The target, the transcription antiterminator LicT: MTYHLVNAKSDVAQVQETIQITNLINGIIDIIQLQYSMQLDTSSFNYSRFISHLRILLVRFLRNKHRDEAPLDPAMLGFMKIKYSKAYETADRIAIYLQAKMNWTLDTDDKFYLVLHIWRVTSRQEN

The starting binder, a 64-residue minibinder: MSEELRELFRRLAEFLVRYAKELKNEVGMSDPRRRVQLRDMLEILEEMLEEEEREERRRRRRRQ

Predicted complex (target, then binder):
Amino acid sequence: MTYHLVNAKSDVAQVQETIQITNLINGIIDIIQLQYSMQLDTSSFNYSRFISHLRILLVRFLRNKHRDEAPLDPAMLGFMKIKYSKAYETADRIAIYLQAKMNWTLDTDDKFYLVLHIWRVTSRQEN
Amino acid sequence: MSEELRELFRRLAEFLVRYAKELKNEVGMSDPRRRVQLRDMLEILEEMLEEEEREERRRRRRRQ
């Protein structure tokens, strides 16, 4: 126990961050699985990529980092709401969850990103 | 109705193709995580476009 904490301050912060991110990811996956009435294939490449991108998103919020890139045209998210309404609704439920749990506010680019990944992980598995 | 959605989808596709060209041409793009995220976004959008094109070909065959 004790010698595993040689960099105790940094290691404890990393562990706490990892636990919190893992709990949030589990909540997000539960929302998707409930919305689609399916079990996601946790061994698939699409699932692994989705988890990696969720970690990047959540770490950005945990560390209170700003996004510096030019935003996507808001019409793109509107297109997704119409064409991919189930993925959009699911992304919106995730946004509500993160707002309620952490007081984080996802912007339109965050939601657009979620819609794309939710579509891929649910559509490519349902075949 | 579906014609309007097709036009929006085509505009989205054109935006992403142009964005992919800018990403490939960006020598100084400094954040590797951002590059991975953008690449994956483009891959997903290409998959969406391929699926829509397949659906359109099916609709066209039924009409003819």

The site lay mostly on the target's helices. Binder helix 1 rested against a hydrophobic patch formed by the target's Leu72, Met76, Phe79 and Tyr84. Binder helix 2 ran along the target's Tyr113, Leu116 and Trp119, with acidic side chains reaching the target's Arg49, Lys83 and Arg120. All structures and binding changes here were computed, and none was measured in the lab.

## Variant 1: E43P

Glu43, in binder helix 2, formed a salt bridge with the target's Arg120. E43P yielded a binder predicted to grip the target less firmly than the starting design. Proline made no lasting contact, and the binder shifted on the site. Besides removing the charge pair, it probably strained the helix, since proline cannot donate a backbone hydrogen bond.

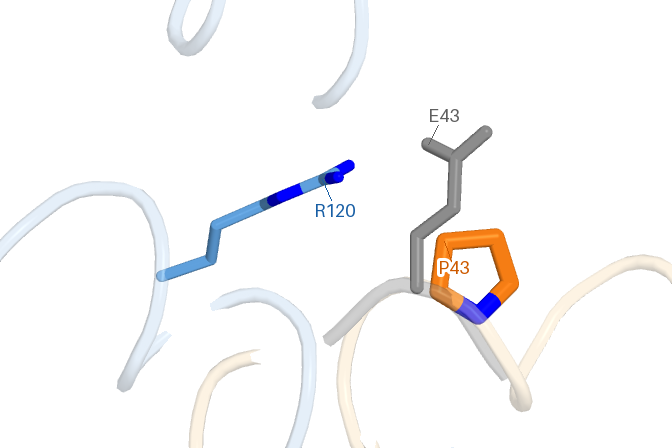
E43P beside the target's Arg120, with the old side chain in gray, the new one in orange and the target residue in blue. Throughout, dashed lines are the polar contacts of just the one model drawn; the text counts only contacts that most of the models share.

## Variant 2: I44D, M48V

The binder's Ile44 sat against the target's Leu116, His117, Trp119 and Arg120, and its Met48 against the target's Met80, Tyr84, Leu116 and Trp119. With I44D and M48V swapped in, predicted binding ended up far weaker, and the binder could not be placed reliably. A charge and a shorter side chain likely disrupted the hydrophobic center, though their effects could not be separated.

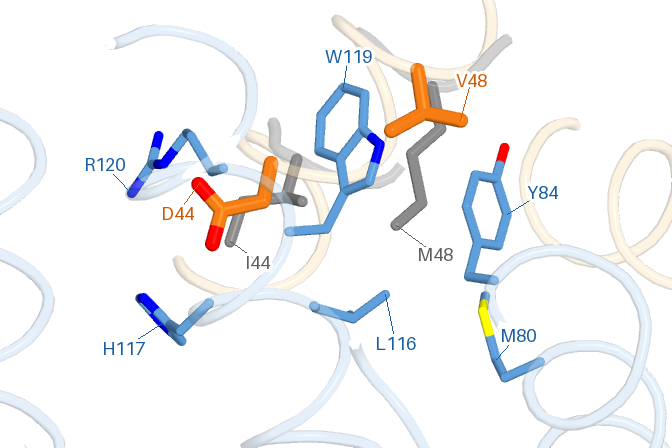
I44D and M48V laid onto the earlier pose, with the target's Met80, Tyr84, Leu116 and Trp119.

## Variant 3: L5I

Leu5, early in binder helix 1, only grazed the target's Phe79 and Ile82. In terms of predicted binding, L5I left the binder on par with the running best. Ile5 leaned on the target's Lys83, and exchanging similar side chains at the rim seemed to matter little.

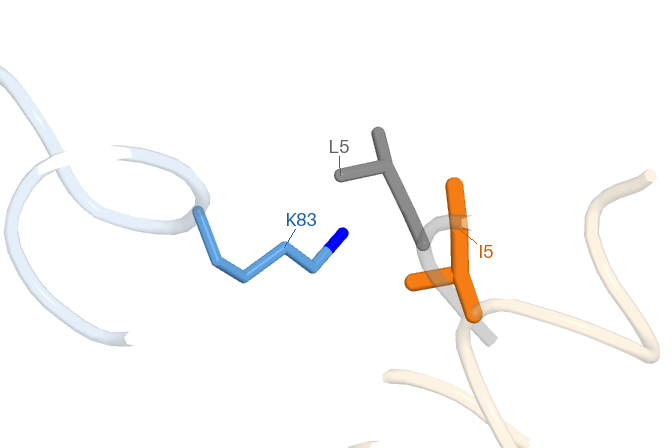
L5I near the target's Lys83, with the old binder laid onto the new pose.

## Variant 4: L5T

This substitution put a small polar residue in place of the same leucine, at the fringe of the target's Phe79 and Ile82. Carrying L5T, the binder was essentially unchanged in modelled binding. Thr5 just brushed the target's Lys83, suggesting that hydrophobic bulk was unnecessary here.

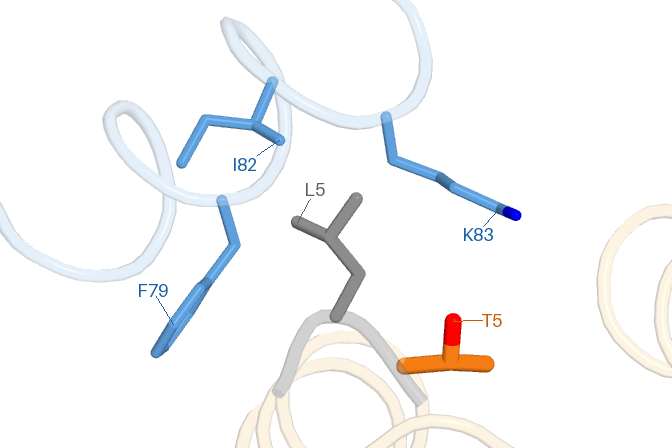
L5T with the target's Phe79, Ile82 and Lys83.

## Variant 5: L5E, E47N

Binder Leu5 changed along with Glu47, which lay on the target's Trp119 and paired with its Arg120. Through L5E and E47N, computed affinity held steady. Glu5 touched the target's Phe79 and bridged to its Lys83, while Asn47 kept only Trp119. The new salt bridge may have offset the lost one, or neither mattered much.

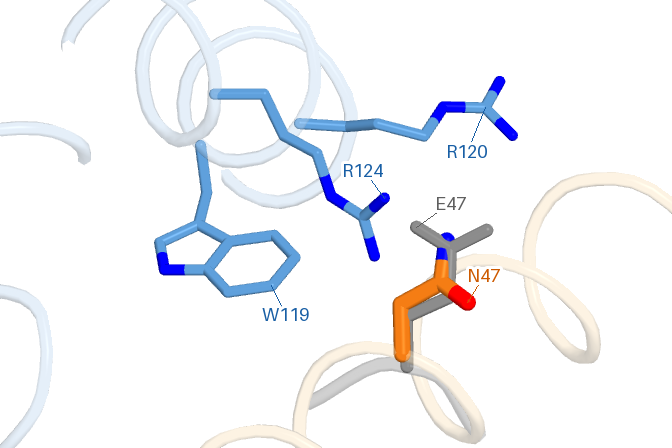
E47N with the target's Trp119, Arg120 and Arg124.

## Variant 6: L5F, E47P

These again replaced the binder's peripheral Leu5 and its Glu47, the partner of the target's Trp119 and Arg120. The prediction was that L5F and E47P weakened binding, and no dependable pose emerged. Both positions had tolerated other residues, so I suspected the proline within helix 2, although it was not tested alone.

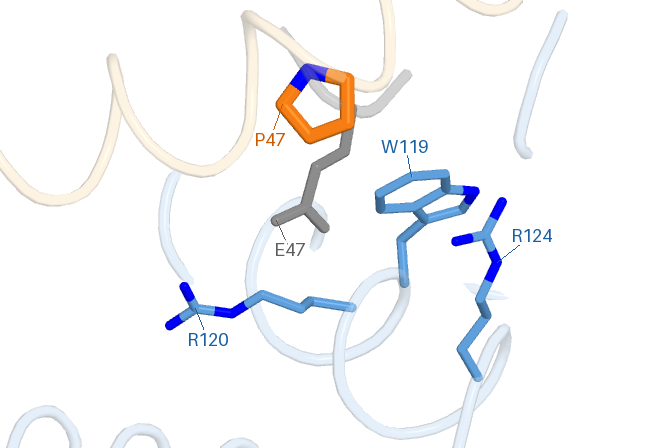
E47P with the target's Trp119, Arg120 and Arg124.

## Variant 7: R33E

Arg33, near the start of binder helix 2, had no stable contact with the target. R33E yielded a binder predicted to grip more firmly, and it became the running best. Glu33 settled against the target's Ile56, and binder Met41 gained the target's Leu72. With the target's Arg60 a helical turn from Ile56, an acid plausibly suited this spot better than another arginine.

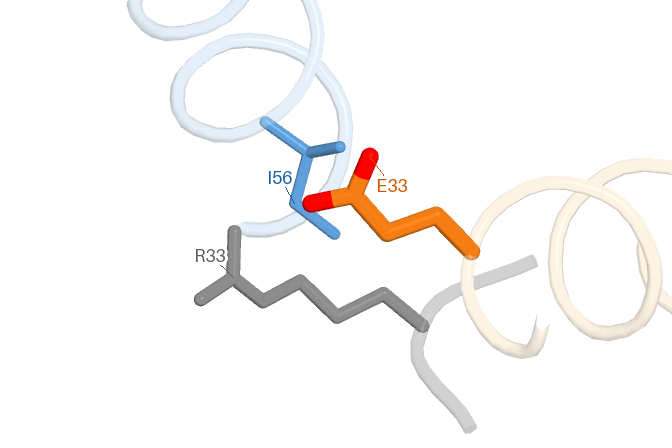
R33E with the target's Ile56.

## Variant 8: L5A, Q37H, M41F, M48Q

Binder Leu5 now touched the target's Phe79, and binder Gln37 its Tyr113. The binder's Met41 and Met48 covered a hydrophobic stretch including the target's Phe112, Leu116 and Trp119. With all four substitutions swapped in, the design ended up a far weaker binder in the prediction, with no trustworthy placement. Rigid rings at 37 and 41 or a polar amide at 48 could each have spoiled the fit.

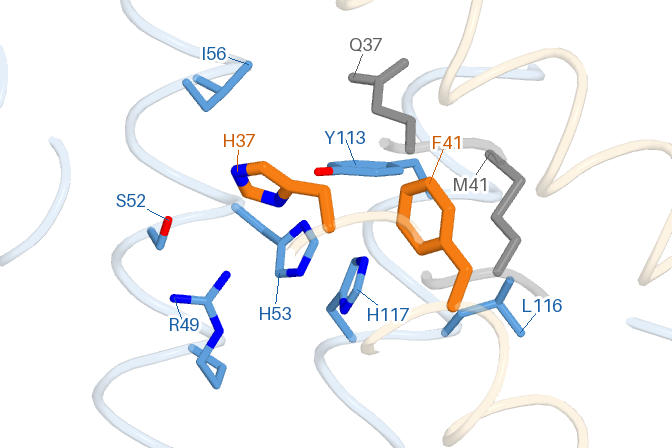
M41F and Q37H with target residues including His53, Ile56, Tyr113 and Leu116.

## Variant 9: E3R, L8A, F9Y, Y19I

In binder helix 1, Glu3 had no regular partner, Leu8 and Phe9 touched the target's Phe79, and Tyr19 hydrogen-bonded to the backbone of target Ala70. For expected binding, these substitutions put the binder level with the running best. Ala8 and Tyr9 both still reached Phe79, and Tyr9 added a hydrogen bond to the target's Tyr84. Arg3 and Ile19 stayed unengaged. Gains and losses may have cancelled.

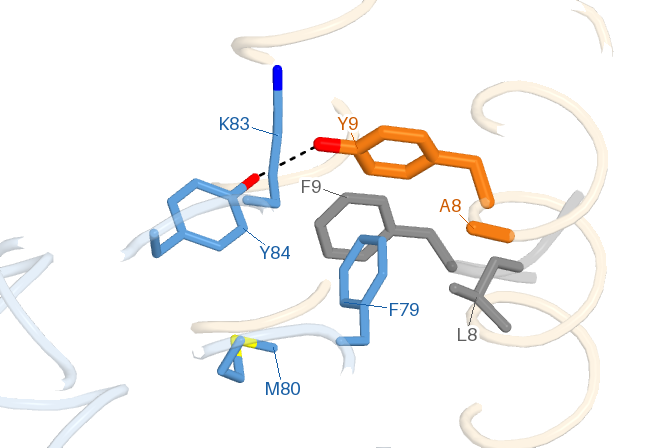
F9Y and L8A with the target's Phe79, Met80, Lys83 and Tyr84.

## Variant 10: Y19I, E26R, M29K, E46Q

Of the binder's Tyr19, Glu26, Met29 and Glu46, only the tyrosine consistently met the target, at the Ala70 backbone. Carrying these substitutions, the binder was improved in predicted binding, and all four were kept. The pose moved, with Ile19 against the target's Met76 and Arg26 bridging to its Glu69, while Lys29 and Gln46 found no partner. Positive charge near that acidic loop residue was a plausible help, but no substitution was isolated.

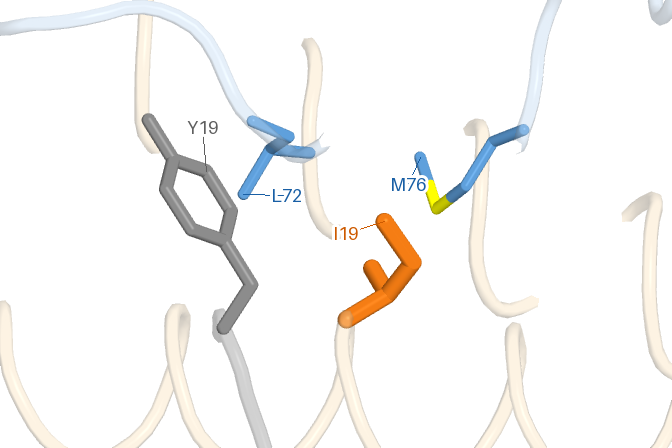
Y19I with the target's Leu72 and Met76, the old binder laid onto the new pose.

## Variant 11: R34D, E43W

Binder Arg34 paired with the target's Glu69 and Asp109, despite lying near its Arg67, and binder Glu43 paired with the target's Arg49 and Arg120. Through R34D and E43W, modelled affinity fell. Asp34 bridged to the target's Arg60 and Trp43 rested on its Phe45, apparently too little to repay the lost charge pairs.

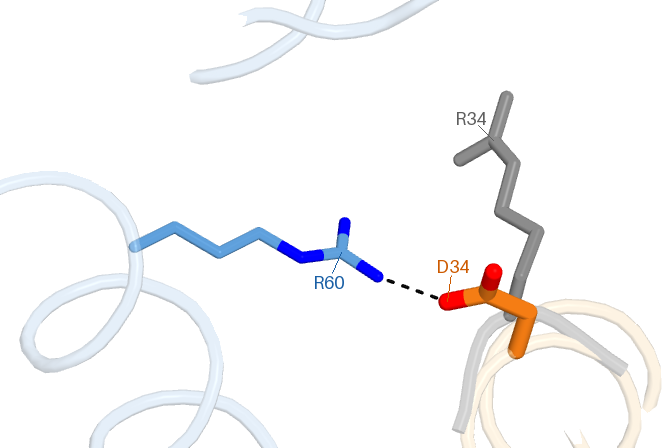
R34D with the target's Arg60, the old binder laid onto the new pose.

## Variant 12: M41V

Binder Met41 nestled among the target's Asp109, Phe112, Tyr113 and Leu116. The expectation from the model was that M41V left binding about unchanged. Val41 kept Tyr113 and Leu116 as the binder repositioned, so a smaller hydrophobic residue seemed sufficient. The running best retained methionine.

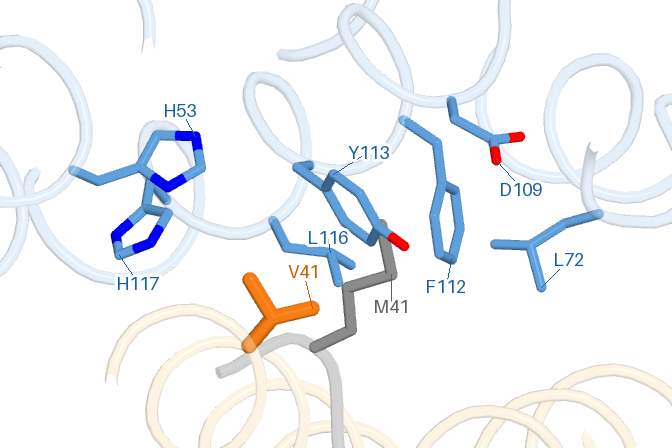
M41V with target residues including Asp109, Phe112, Tyr113 and Leu116.

## Variant 13: R34D

This time binder Arg34, the partner of the target's Glu69 and Asp109, changed alone. R34D yielded a binder predicted to hold the target less firmly. Asp34 had no lasting contact, and binder Asp40 lost its hydrogen bond to the target's His117, as also happened in variant 11. The reversal was thus costly without E43W, probably because an acid was a poor match for those target carboxylates.

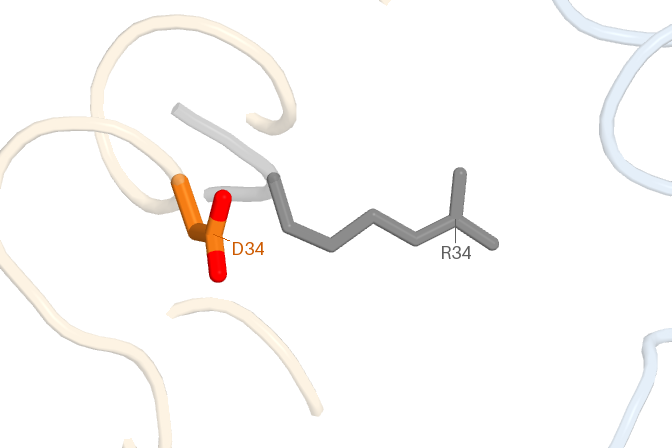
R34D with the old binder laid onto the new pose and no target residue close enough to draw.

## Variant 14: E51S, E55K

Further along binder helix 2, Glu51 lay against the target's Trp119 and Glu55 had no consistent contact. With E51S and E55K swapped in, the design ended up a stronger predicted binder and became the running best. Ser51 still touched Trp119 and Lys55 remained free, so the contacts did not explain the gain.

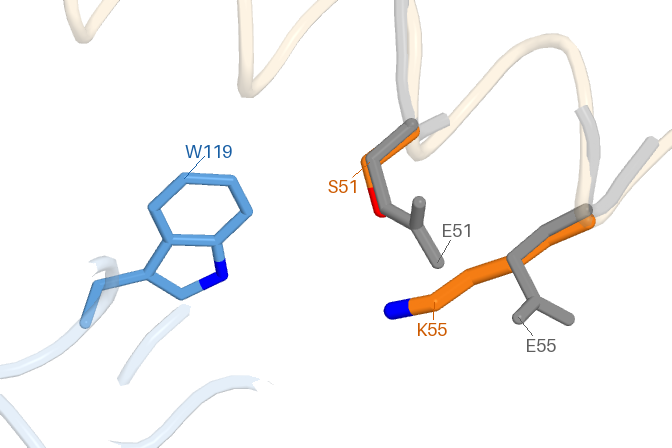
E51S and E55K with the target's Trp119.

## Variant 15: L8Y, F15G, M41V, I44D

The binder's Leu8 and Phe15 together covered the target's Met76, Phe79, Met80 and Lys83, while its Met41 and Ile44 flanked the target's Leu116. In terms of computed binding, these substitutions made the binder inferior to the running best. In a shifted pose, Tyr8 kept Phe79, Gly15 hardly reached Met76, and Val41 held only the target's Tyr113. Asp44 left Leu116 but paired with the target's Arg49 and Arg120. The new salt bridges apparently could not replace the lost hydrophobic packing.

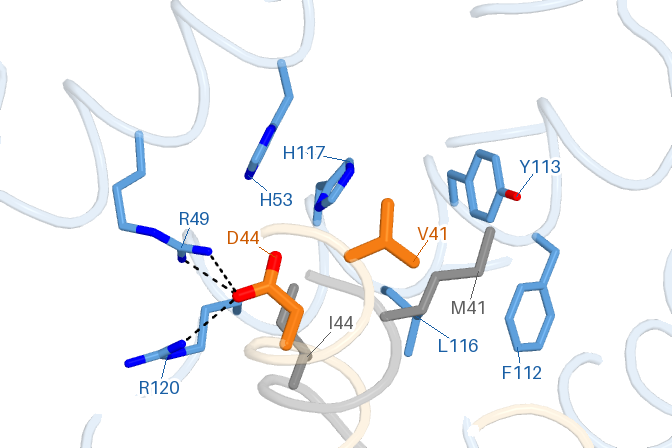
I44D and M41V with target residues including Arg49, Tyr113, Leu116 and Arg120.

## Variant 16: R18K, E43Q, E47W, M48I

Binder Arg18 paired with the target's Asp73, and binder Glu43 and Glu47 shared its Arg120. Binder Met48 spanned the target's Met80, Tyr84, Leu116 and Trp119. Carrying these substitutions, the binder was severely impaired in predicted binding. Lys18 preserved its salt bridge, but Gln43 only hydrogen-bonded to the target's Arg49, Trp47 lay on its Trp119 and Gln125, and Ile48 reached Trp119 alone. Losing both the acids and methionine's reach was the likely cause.

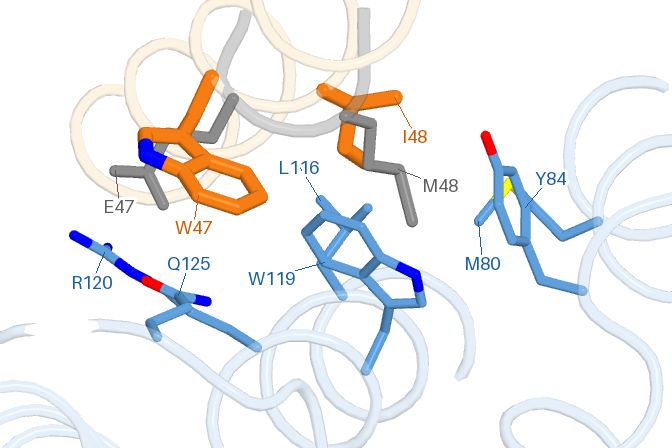
M48I and E47W with target residues including Tyr84, Leu116, Trp119 and Gln125.

## Variant 17: R18V, D40K

Binder Arg18 bridged to the target's Asp73. Binder Asp40 paired with the target's Arg49 and hydrogen-bonded to its Tyr113 and His117. Through R18V and D40K, expected affinity dropped. Val18 lost touch with the target, and Lys40 merely rested on target His53. Either loss could have mattered, and lysine was probably unwelcome beside Arg49.

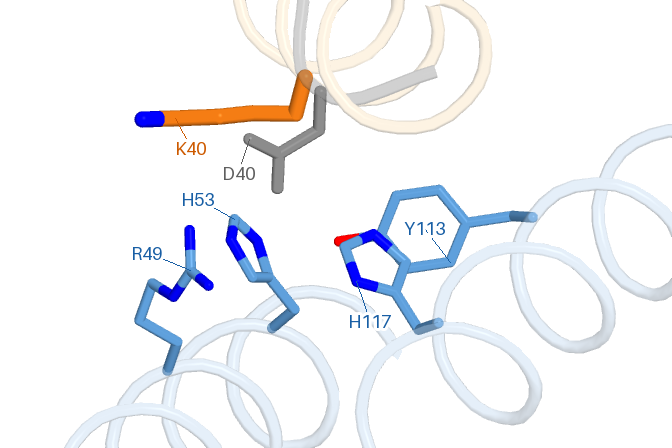
D40K with the target's Arg49, His53, Tyr113 and His117.

## Variant 18: N25E

Asn25, late in binder helix 1, made no persistent contact. The prediction was that N25E weakened binding. Glu25 made none either, although helix 1 rearranged its packing around the target's Phe79 and Met80. No direct contact accounted for the result, though longer-range repulsion from the target's Glu69 was conceivable.

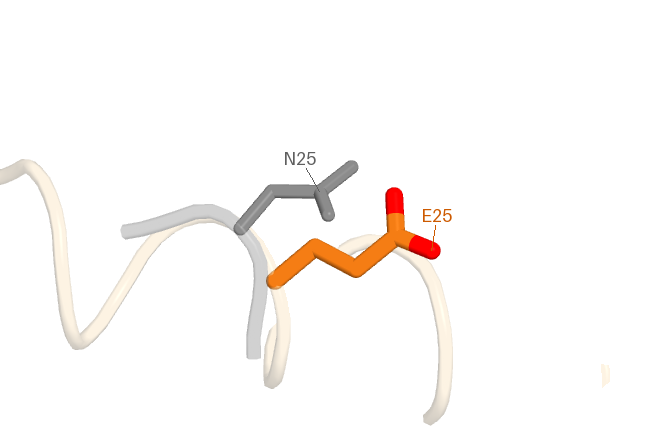
N25E with the old binder laid onto the new pose and no target residue near enough to draw.

## Variant 19: R18M, K29E, I44R, E52R

The binder's Arg18 and Lys29 paired with the target's Asp73 and Glu69, respectively. Binder Ile44 sat by the target's Leu116 and Trp119, and binder Glu52 hydrogen-bonded to its Tyr84. With these four substitutions swapped in, modelled binding ended up far weaker, and the pose was too uncertain to read. A charge in the hydrophobic center was a likely contributor, alongside the disrupted polar pairings.

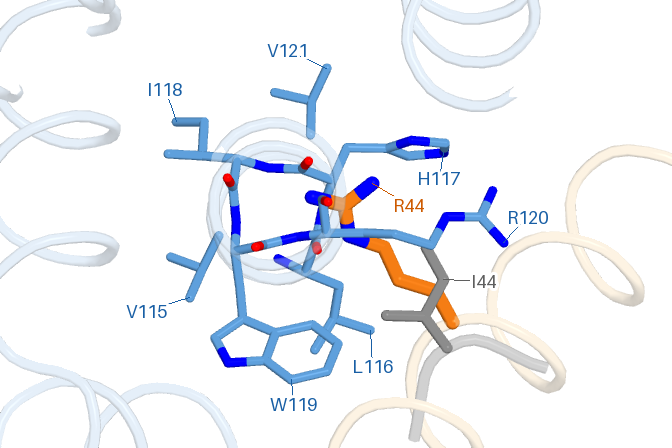
I44R laid onto the earlier pose, with target residues including Leu116, His117, Trp119 and Arg120.

## The final design and what the target favored

Variant 14 was the best overall, with predicted binding far better than at the start. It carried R33E, then Y19I, E26R, M29K and E46Q, and finally E51S and E55K.

Its sequence: MSEELRELFRRLAEFLVRIAKELKNRVGKSDPERRVQLRDMLEILQEMLESEERKERRRRRRRQ

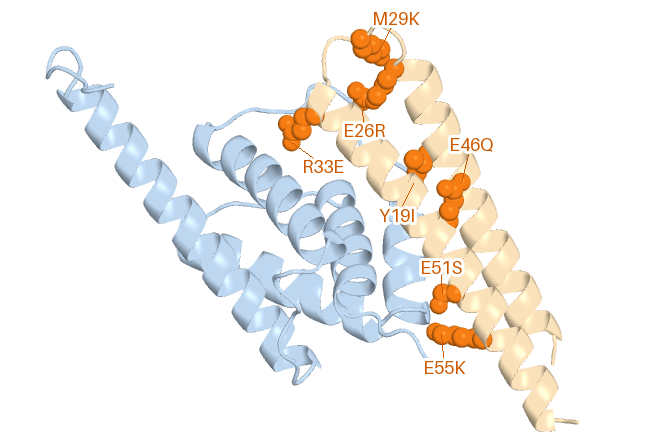
The final complex, with the target in pale blue, the binder in pale orange and side chains that differ from the start as orange spheres.

The predictions favored a hydrophobic center on binder helix 2, with Met41, Ile44, Leu45 and Met48 surrounding the target's Leu116. Position 41 accepted valine. Every variant that charged position 44 or replaced Met48 did worse, though always alongside other substitutions. On binder helix 1, Leu8 and Phe15 covered the patch around the target's Phe79, while position 5 was forgiving.

Around that center, the predictions favored matching charges. Binder acids at 33, 40, 43 and 47 faced the target's Arg60, Arg49 and Arg120, with Asp40 also hydrogen-bonding to the target's Tyr113 and His117. The acid at 47 appeared replaceable in one combination. Basic binder residues at 18, 26, 29 and 34 faced the target's Asp73, Glu69 and Asp109. Single substitutions gave the clearest support to glutamate over arginine at 33 and arginine over aspartate at 34.

The changes to avoid in the binder, going by these predictions, were proline within helix 2, acids at 25 or 34, charge in the hydrophobic center, and stripping away several salt bridges at once.